The target is the co-chaperone DjlA N-terminal domain-containing protein from Maribacter: MEFNLAEKLAIVKMIYSMVYADGVVHKGEINEVSKLMNVIDFDSNHIQFAQNIEKQQSVAILQEMTQEKKIALTRILEDIAKADGFVHEKETELLNSLYTALEV

The starting binder is a 118-residue nanobody: EVQLQASGGGLVQPGGSLRLSCAASGIVSSISNMSWYRQAPGKQREVVATITRGGIAIYQDSVEGRFTISRDMAKNTVYLQMNSLKPEDTAVYFCNAATRGDRTLNYWGQGTQVTVSS

Predicted complex (target, then binder):
Amino acid sequence: MEFNLAEKLAIVKMIYSMVYADGVVHKGEINEVSKLMNVIDFDSNHIQFAQNIEKQQSVAILQEMTQEKKIALTRILEDIAKADGFVHEKETELLNSLYTALEV
Amino acid sequence: EVQLQASGGGLVQPGGSLRLSCAASGIVSSISNMSWYRQAPGKQREVVATITRGGIAIYQDSVEGRFTISRDMAKNTVYLQMNSLKPEDTAVYFCNAATRGDRTLNYWGQGTQVTVSS
């Protein structure tokens, strides 16, 4: 599974939105993001570049992905959300909204 | 296969403008997004701007407000309008096309030199 540039930027934007959803960055989430950097091959340049897109734009990019890529993304985001052993309400709301938009 | 033909580089004074073009041919229906990268001497290649099939344009901080990426879907061509050029914009500029699908393929054009000097 290899994401293209636009897809990587959209994924990074969504991860950033989820990590900061409750205004607190948890240690387990930092560890999972570090593992993710190897899995989808993103770095600090992608993080910086992704800040220049809006969340709705990121959703539009993700909607263009294949179904297999959409399913892979849901697994990635769930792993990050569960990194501290709990899924926070705001993270659940963000994930549910995204899954509805991706039809997954 | 996708082939990319880039053009439009050159020598320009600070504050000047250039327009880069990149025409795609071959199996162009597979292209998801097109991008411009640049590489200055002694530096790593970096993304400058990207534009999605749906027309979403994303820019590096250092060029936002000065550069405009656009795409003509009928001609399968991406453009980079570069205004208010600065010496730090001096680099070889490369166009890139990335495919849609479970495995992304990347196609690269030949570099075109942009030099901003008085």

The site comprises the target's N-terminal segment (Met1 to Leu9) and a largely helical stretch from Asn45 to Lys69. The binder's CDR3 runs along the target's N-terminus, CDR1 lies by target Asn4 and Ala6, and CDR2 and nearby framework cover target Leu5, Phe49 and Ile61. Numbering is sequential along each chain and follows no antibody scheme. All structures and binding outcomes here are predictions, with no measurements behind them. Each mutant is made from, and compared with, the best binder so far, called the template.

The first mutant combines Gly54 to Lys in CDR2 with Asp102 to Ile in CDR3. Gly54 grazes target Glu64, while Asp102 hydrogen-bonds to target Thr66, pairs backbones with Glu2 and sits against the like-charged Glu68. The predicted effect on the binder's hold is a tighter grip. Lys54 rests on target Glu64, and Ile102 keeps the backbone pairing while contacting target Met1 and Glu68. Relief of charge repulsion and added packing may both contribute, though the edits are not separated. This mutant becomes the template.

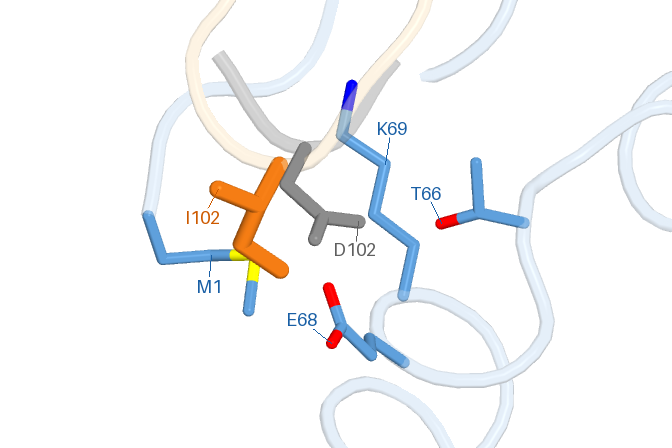
Asp102 to Ile, with the old side chain gray, the new one orange, and target Met1, Thr66, Glu68 and Lys69 blue. Only one of the repeated predictions is pictured each time, with dashes for its possible hydrogen bonds; a bond that most other predictions lack is treated as absent in the text.

Ile102 to Pro replaces the side chain lying against target Met1 and Glu68. Following this edit, the binder is predicted to bind more weakly. Proline retains the Met1 contact and the backbone bond to target Glu2 but no longer reaches Glu68. The lost packing or a stiffer loop could be responsible, and Ile102 stays.

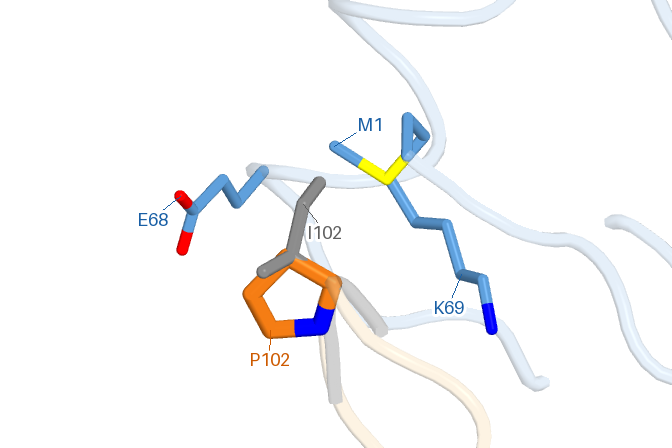
Ile102 to Pro beside target Met1, Glu68 and Lys69.

Ser32 to Pro in CDR1 comes with Gly101 to Ala in CDR3. Ser32 hydrogen-bonds to target Asn4, and the Gly101 backbone to target Lys69. In short, worse binding is expected. Ala101 keeps its backbone bond, but Pro32 has no lasting contact, and binder Asn33 comes away from target Asn4. Backbone bonds gained by binder Thr99 and Arg100 apparently do not compensate. Neither edit can be blamed alone, and neither is kept.

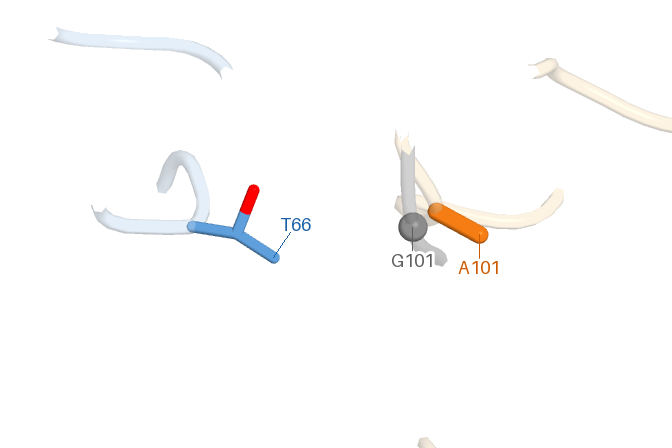
Gly101 to Ala near target Thr66.

Ile58 to Gly removes a CDR2 side chain that nestles against target Leu9, Phe49 and Ile53. The modelled hold on the target is far looser, and the binder can no longer be placed reliably. Glycine probably leaves this hydrophobic patch uncovered and may also make the backbone too flexible. The template keeps Ile58.

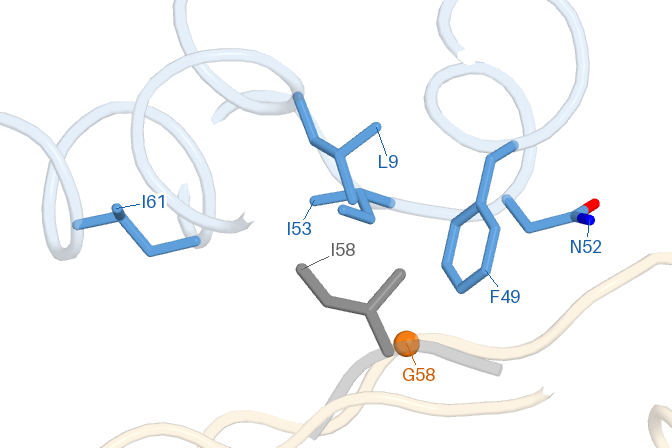
Ile58 to Gly among target Leu9, Phe49, Asn52, Ile53 and Ile61.

Thr104 to Val swaps a hydroxyl for a methyl group in CDR3. Thr104 lies against target Glu2 and Asn4, hydrogen-bonding to their backbones and to Lys69. With this edit, the binder is predicted to bind more strongly. Val104 has a backbone bond to target Glu2 and contacts Phe3 as well as Glu2 and Asn4. A nonpolar group of the same shape seems to suit this spot, perhaps because the hydroxyl's bonds do not repay the cost of shedding water. Val104 joins the template.

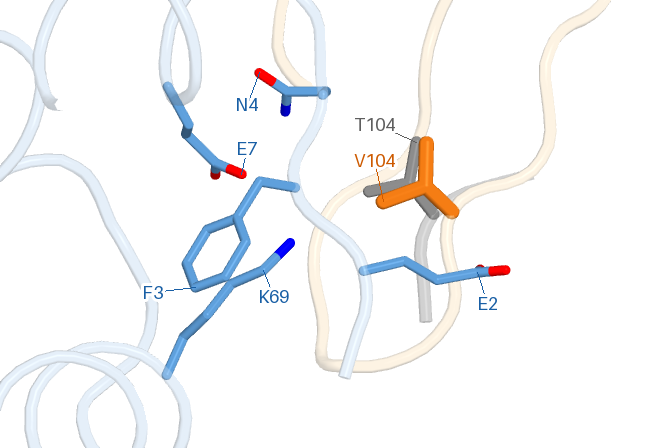
Thr104 to Val with target Glu2, Phe3, Asn4, Glu7 and Lys69.

Ser35 to Arg in CDR1 is paired with Gly101 to Gln. Ser35 only brushes target Leu5, and Gly101 bonds through its backbone to target Lys69. The prediction, in brief, is much worse binding. No dependable model of the complex emerges. Arginine may be too bulky for the space beside target Leu5, although a contribution from glutamine cannot be excluded. Both edits are dropped.

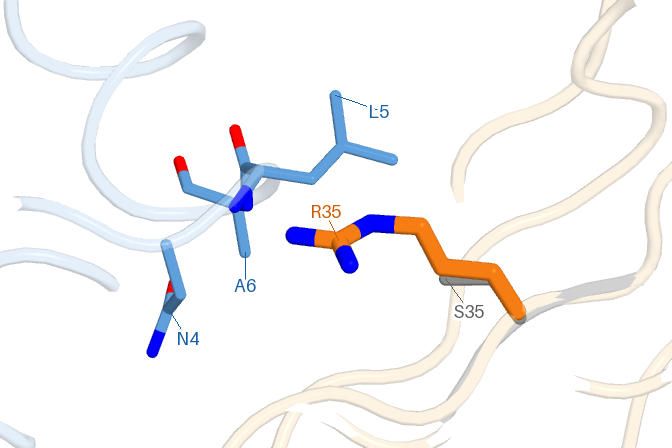
Ser35 to Arg, overlaid on the template's pose, with target Asn4, Leu5 and Ala6.

Gly101 to Pro alters only the CDR3 residue whose backbone bonds to target Lys69. The computed hold is much looser. That bond survives, so the contacts do not explain the loss. Proline's ring may restrict the loop to an unfavorable shape. Gly101 remains.

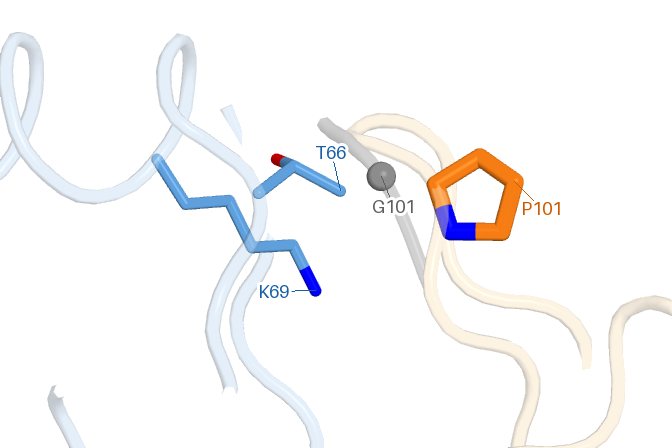
Gly101 to Pro near target Thr66 and Lys69.

Thr52 to Tyr changes a CDR2 residue that sits against target Ile61 and Glu64 and hydrogen-bonds to the latter. Following the edit, the binder is expected to bind far more weakly. Tyr52 touches both residues and reaches target Ala6, but the hydrogen bond is gone. Binder Arg53 trades its backbone bond to target Glu64 for a salt bridge, and binder Lys54 stops packing there. The large ring probably disturbs a close fit around this glutamate, and the edit is discarded.

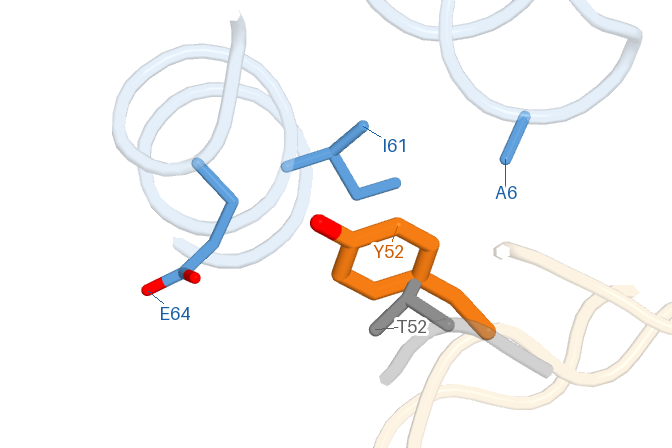
Thr52 to Tyr with target Ala6, Ile61 and Glu64.

Ser32 to Gly removes the CDR1 side chain that hydrogen-bonds to target Asn4. The short version is better predicted binding. Gly32 hardly meets Asn4, and binder Asn33 also loses its bond to that residue, while binder Thr50 gains contact with target Phe49. The local contacts offer no clear explanation, though a more flexible CDR1 may let the binder settle differently. Gly32 is carried into the template.

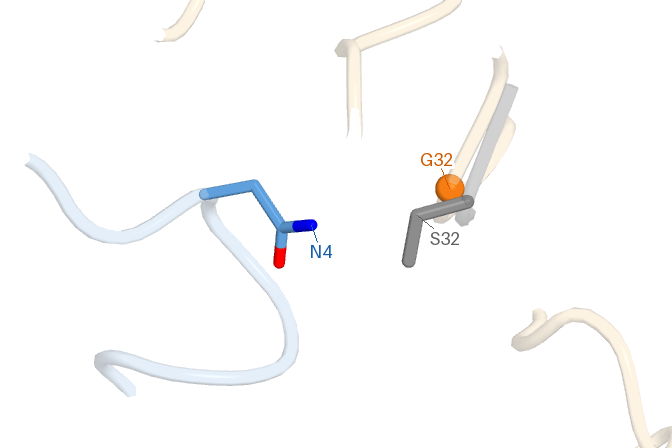
Ser32 to Gly beside target Asn4.

Gly101 to Asp puts a negative charge on the residue whose backbone bonds to target Lys69. The predicted hold is neither clearly tighter nor looser. Asp101 preserves the bond and forms no salt bridge with the lysine. The position thus appears to accept a side chain without profiting from it, and the template is unchanged.

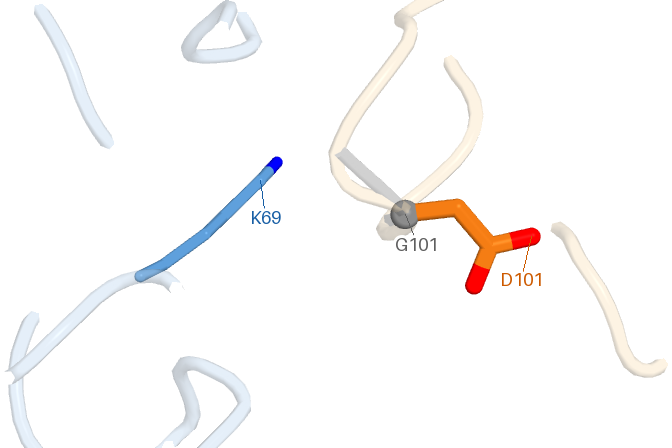
Gly101 to Asp beside target Lys69.

Ile56 to Trp in CDR2 accompanies Val104 to Tyr. Ile56 covers target Gln57, Ala60 and Ile61, and Val104 lies along target Glu2, Phe3 and Asn4. After these edits, the binder is predicted to bind much more weakly. Its position on the target becomes uncertain, so no new contacts can be assigned. Either aromatic ring, or both, may overfill a space suited to a smaller branched side chain. Neither is retained.

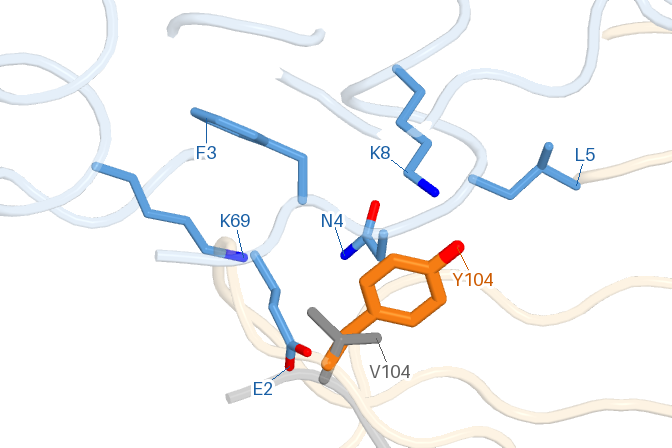
Val104 to Tyr, overlaid on the template's pose, with target Glu2, Phe3, Asn4, Leu5, Lys8 and Lys69.

Arg53 to Asp reverses the charge of a CDR2 residue whose backbone bonds to target Glu64. Put briefly, the model indicates worse binding. Asp53 brings its carboxylate close to that of Glu64, and binder Lys54 loses its own backbone bond to the glutamate. Repulsion is the likely cause, and Arg53 stays.

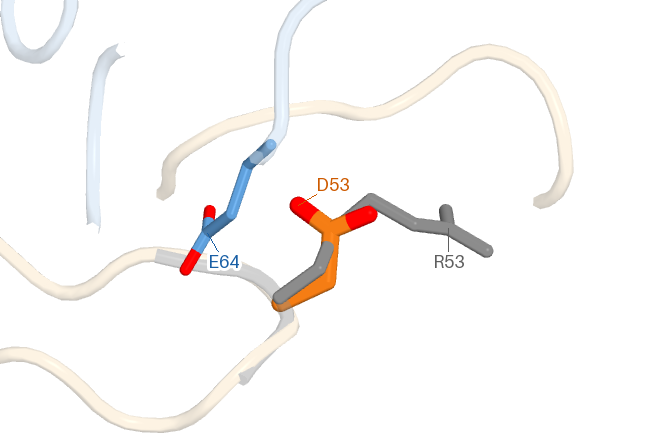
Arg53 to Asp beside target Glu64.

Asn33 to Asp turns an amide into an acid where CDR1 rests on target Ala6. The computed hold is about the same. Asp33 contacts target Asn4 and Ala6 and hydrogen-bonds to the backbones of Leu5 and Ala6, while binder Thr50 and Gln60 lose touch with target Phe49. The gains and losses may cancel. The template keeps Asn33.

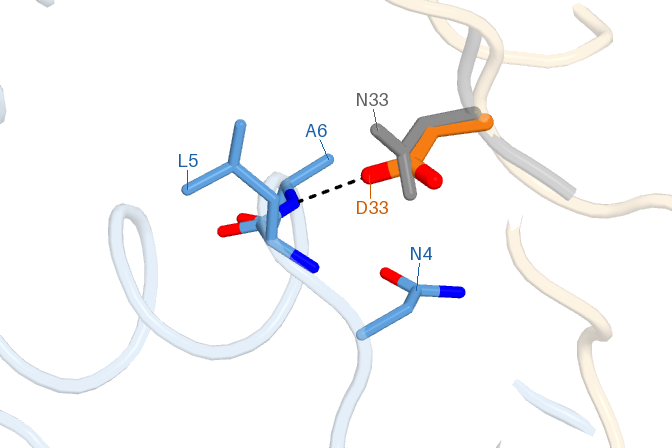
Asn33 to Asp with target Asn4, Leu5 and Ala6.

Gly101 to Asp returns alongside Leu105 to Val, also in CDR3. Gly101 has its backbone bond to target Lys69, whereas Leu105 makes no consistent contact. This mutant is predicted to bind about as strongly as the template. Asp101 keeps the bond, here lying near the like-charged target Glu68, and Val105 stays off the interface. Neither side chain seems to add anything useful, and neither is adopted.

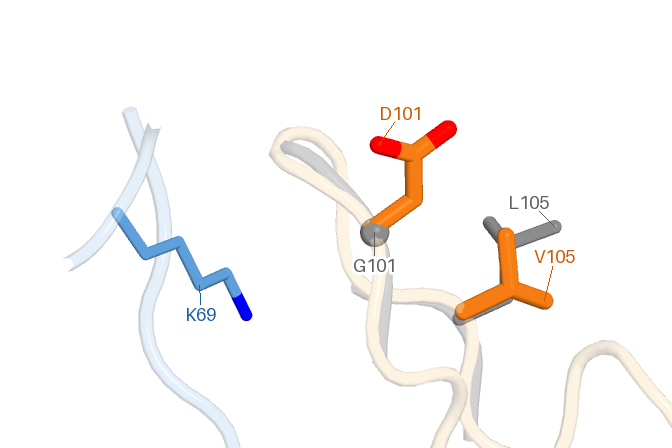
Gly101 to Asp and Leu105 to Val, with target Lys69.

Ser30 to Arg in CDR1 is next combined with Gly101 to Asp. Ser30 has no regular partner on the target, and the Gly101 backbone engages target Lys69. In short, no real change in binding is expected. Arg30 finds no partner either and the backbone bond persists, which probably leaves the interface much as it was. The template stands.

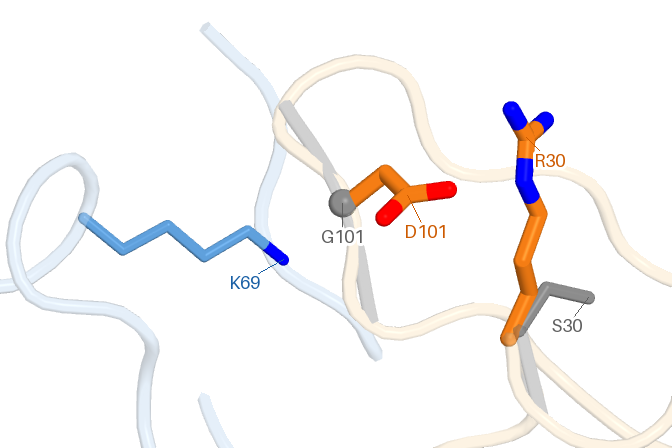
Gly101 to Asp and Ser30 to Arg, with target Lys69.

Asn33 to Tyr is made together with Lys54 to Arg. Asn33 touches target Ala6, and Lys54 leans on target Glu64 and bonds to it through the backbone. The predicted effect is a far looser hold. Arg54 reproduces the lysine's contacts. Tyr33 spreads over target Asn4, Leu5 and Ala6 and bonds to the Leu5 backbone, while binder Thr50 and Gln60 part from target Phe49. Those Phe49 contacts also disappear with the tolerated Asp33, so crowding by the ring is a more plausible cause, though Arg54 is not ruled out. Both edits are set aside.

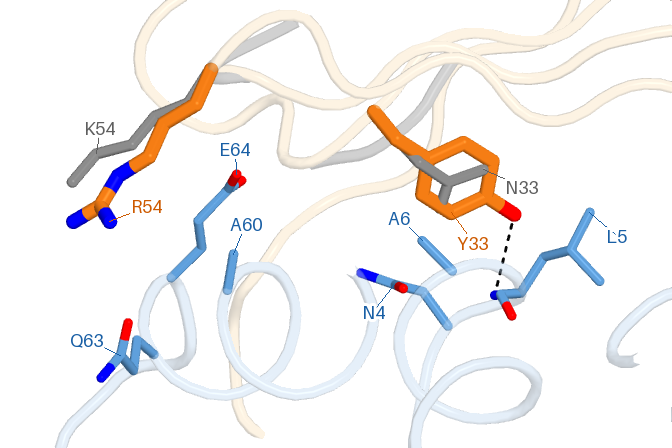
Asn33 to Tyr and Lys54 to Arg, with target Asn4, Leu5, Ala6, Ala60, Gln63 and Glu64.

Thr52 to Leu places a nonpolar side chain where threonine contacts target Ile61 and hydrogen-bonds to Glu64. Following this edit, modelled binding is far weaker. Leu52 touches target Ala6 and Ile61 but not Glu64, and binder Arg53 and Lys54 lose their backbone bonds to that glutamate. As with tyrosine, a larger residue lacking threonine's closely placed hydroxyl appears to break up the network. Thr52 is retained.

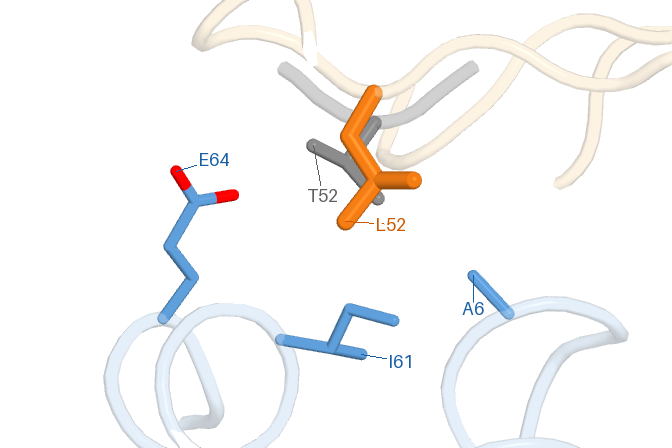
Thr52 to Leu with target Ala6, Ile61 and Glu64.

Ile58 to Val shortens a side chain that, in the current template, contacts target Phe49 and Ile53. The prediction comes down to little or no change. Val58 keeps both contacts and also meets target Asn52. Set beside the glycine mutant, this suggests that the patch needs hydrophobic cover but can spare a carbon. Ile58 stays in the template.

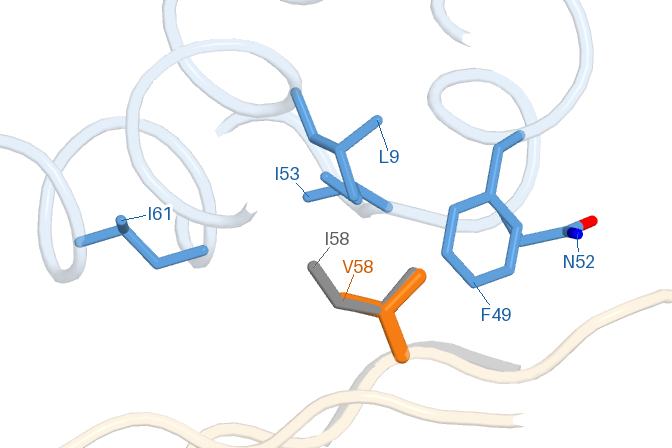
Ile58 to Val among target Leu9, Phe49, Asn52, Ile53 and Ile61.

Val104 to Thr restores the starting residue, now in the presence of binder Gly32, where valine lies against target Glu2, Phe3 and Asn4. The computed hold on the target is looser. Thr104 regains its hydrogen bonds to target Lys69 and the Glu2 and Asn4 backbones but gives up Phe3, and binder Thr50 slips off target Phe49. Nonpolar packing again seems worth more here than the hydroxyl's bonds, so Val104 is kept.

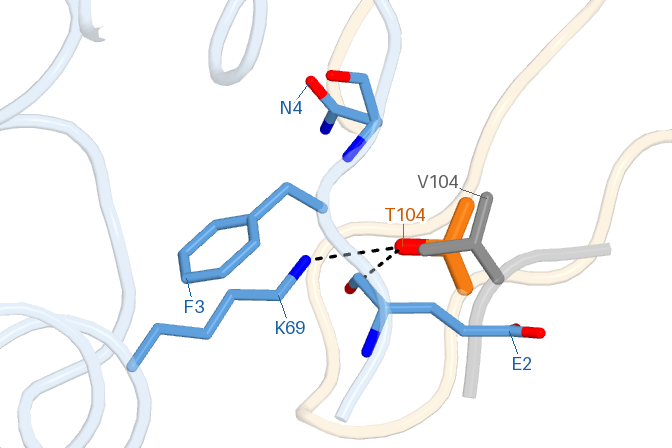
Val104 to Thr with target Glu2, Phe3, Asn4 and Lys69.

The best design overall carries Ser32 to Gly, Gly54 to Lys, Asp102 to Ile and Thr104 to Val. It is predicted to bind far better than the starting nanobody, and its interface is modelled with confidence.

Its sequence is: EVQLQASGGGLVQPGGSLRLSCAASGIVSSIGNMSWYRQAPGKQREVVATITRKGIAIYQDSVEGRFTISRDMAKNTVYLQMNSLKPEDTAVYFCNAATRGIRVLNYWGQGTQVTVSS

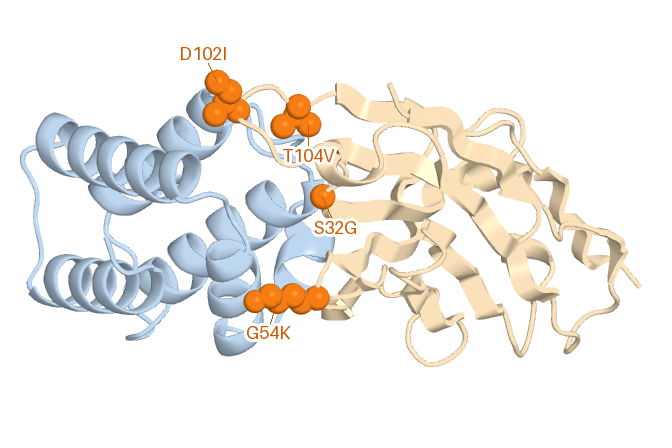
The final complex, with the target pale blue, the binder pale orange and the side chains that differ from the start as orange spheres.

For this target, the predictions favor compact hydrophobic side chains on two surfaces. In CDR2, binder position 58 needs a residue such as isoleucine or valine over target Phe49 and Ile53, flanked by binder Val47, Thr50 and Ile56, whose individual contributions are untested. In CDR3, valine is preferred to threonine at position 104, against target Phe3. Isoleucine at binder position 102 spans target Met1 and Glu68, while backbone bonds tie the loop to target Glu2, Asn4 and Lys69.

The favored polar anchor is target Glu64, held by the small hydroxyl-bearing Thr52 of the binder and the backbones of its Arg53 and Lys54. In CDR1, glycine is preferred at position 32, and position 33 accepts asparagine or aspartate. The predictions argue against larger residues at binder position 52, an acid at 53, glycine at 58 and proline at 101 or 102. Bulky residues at 33, 35, 56 and 104 are also suspect, although that evidence comes only from paired edits.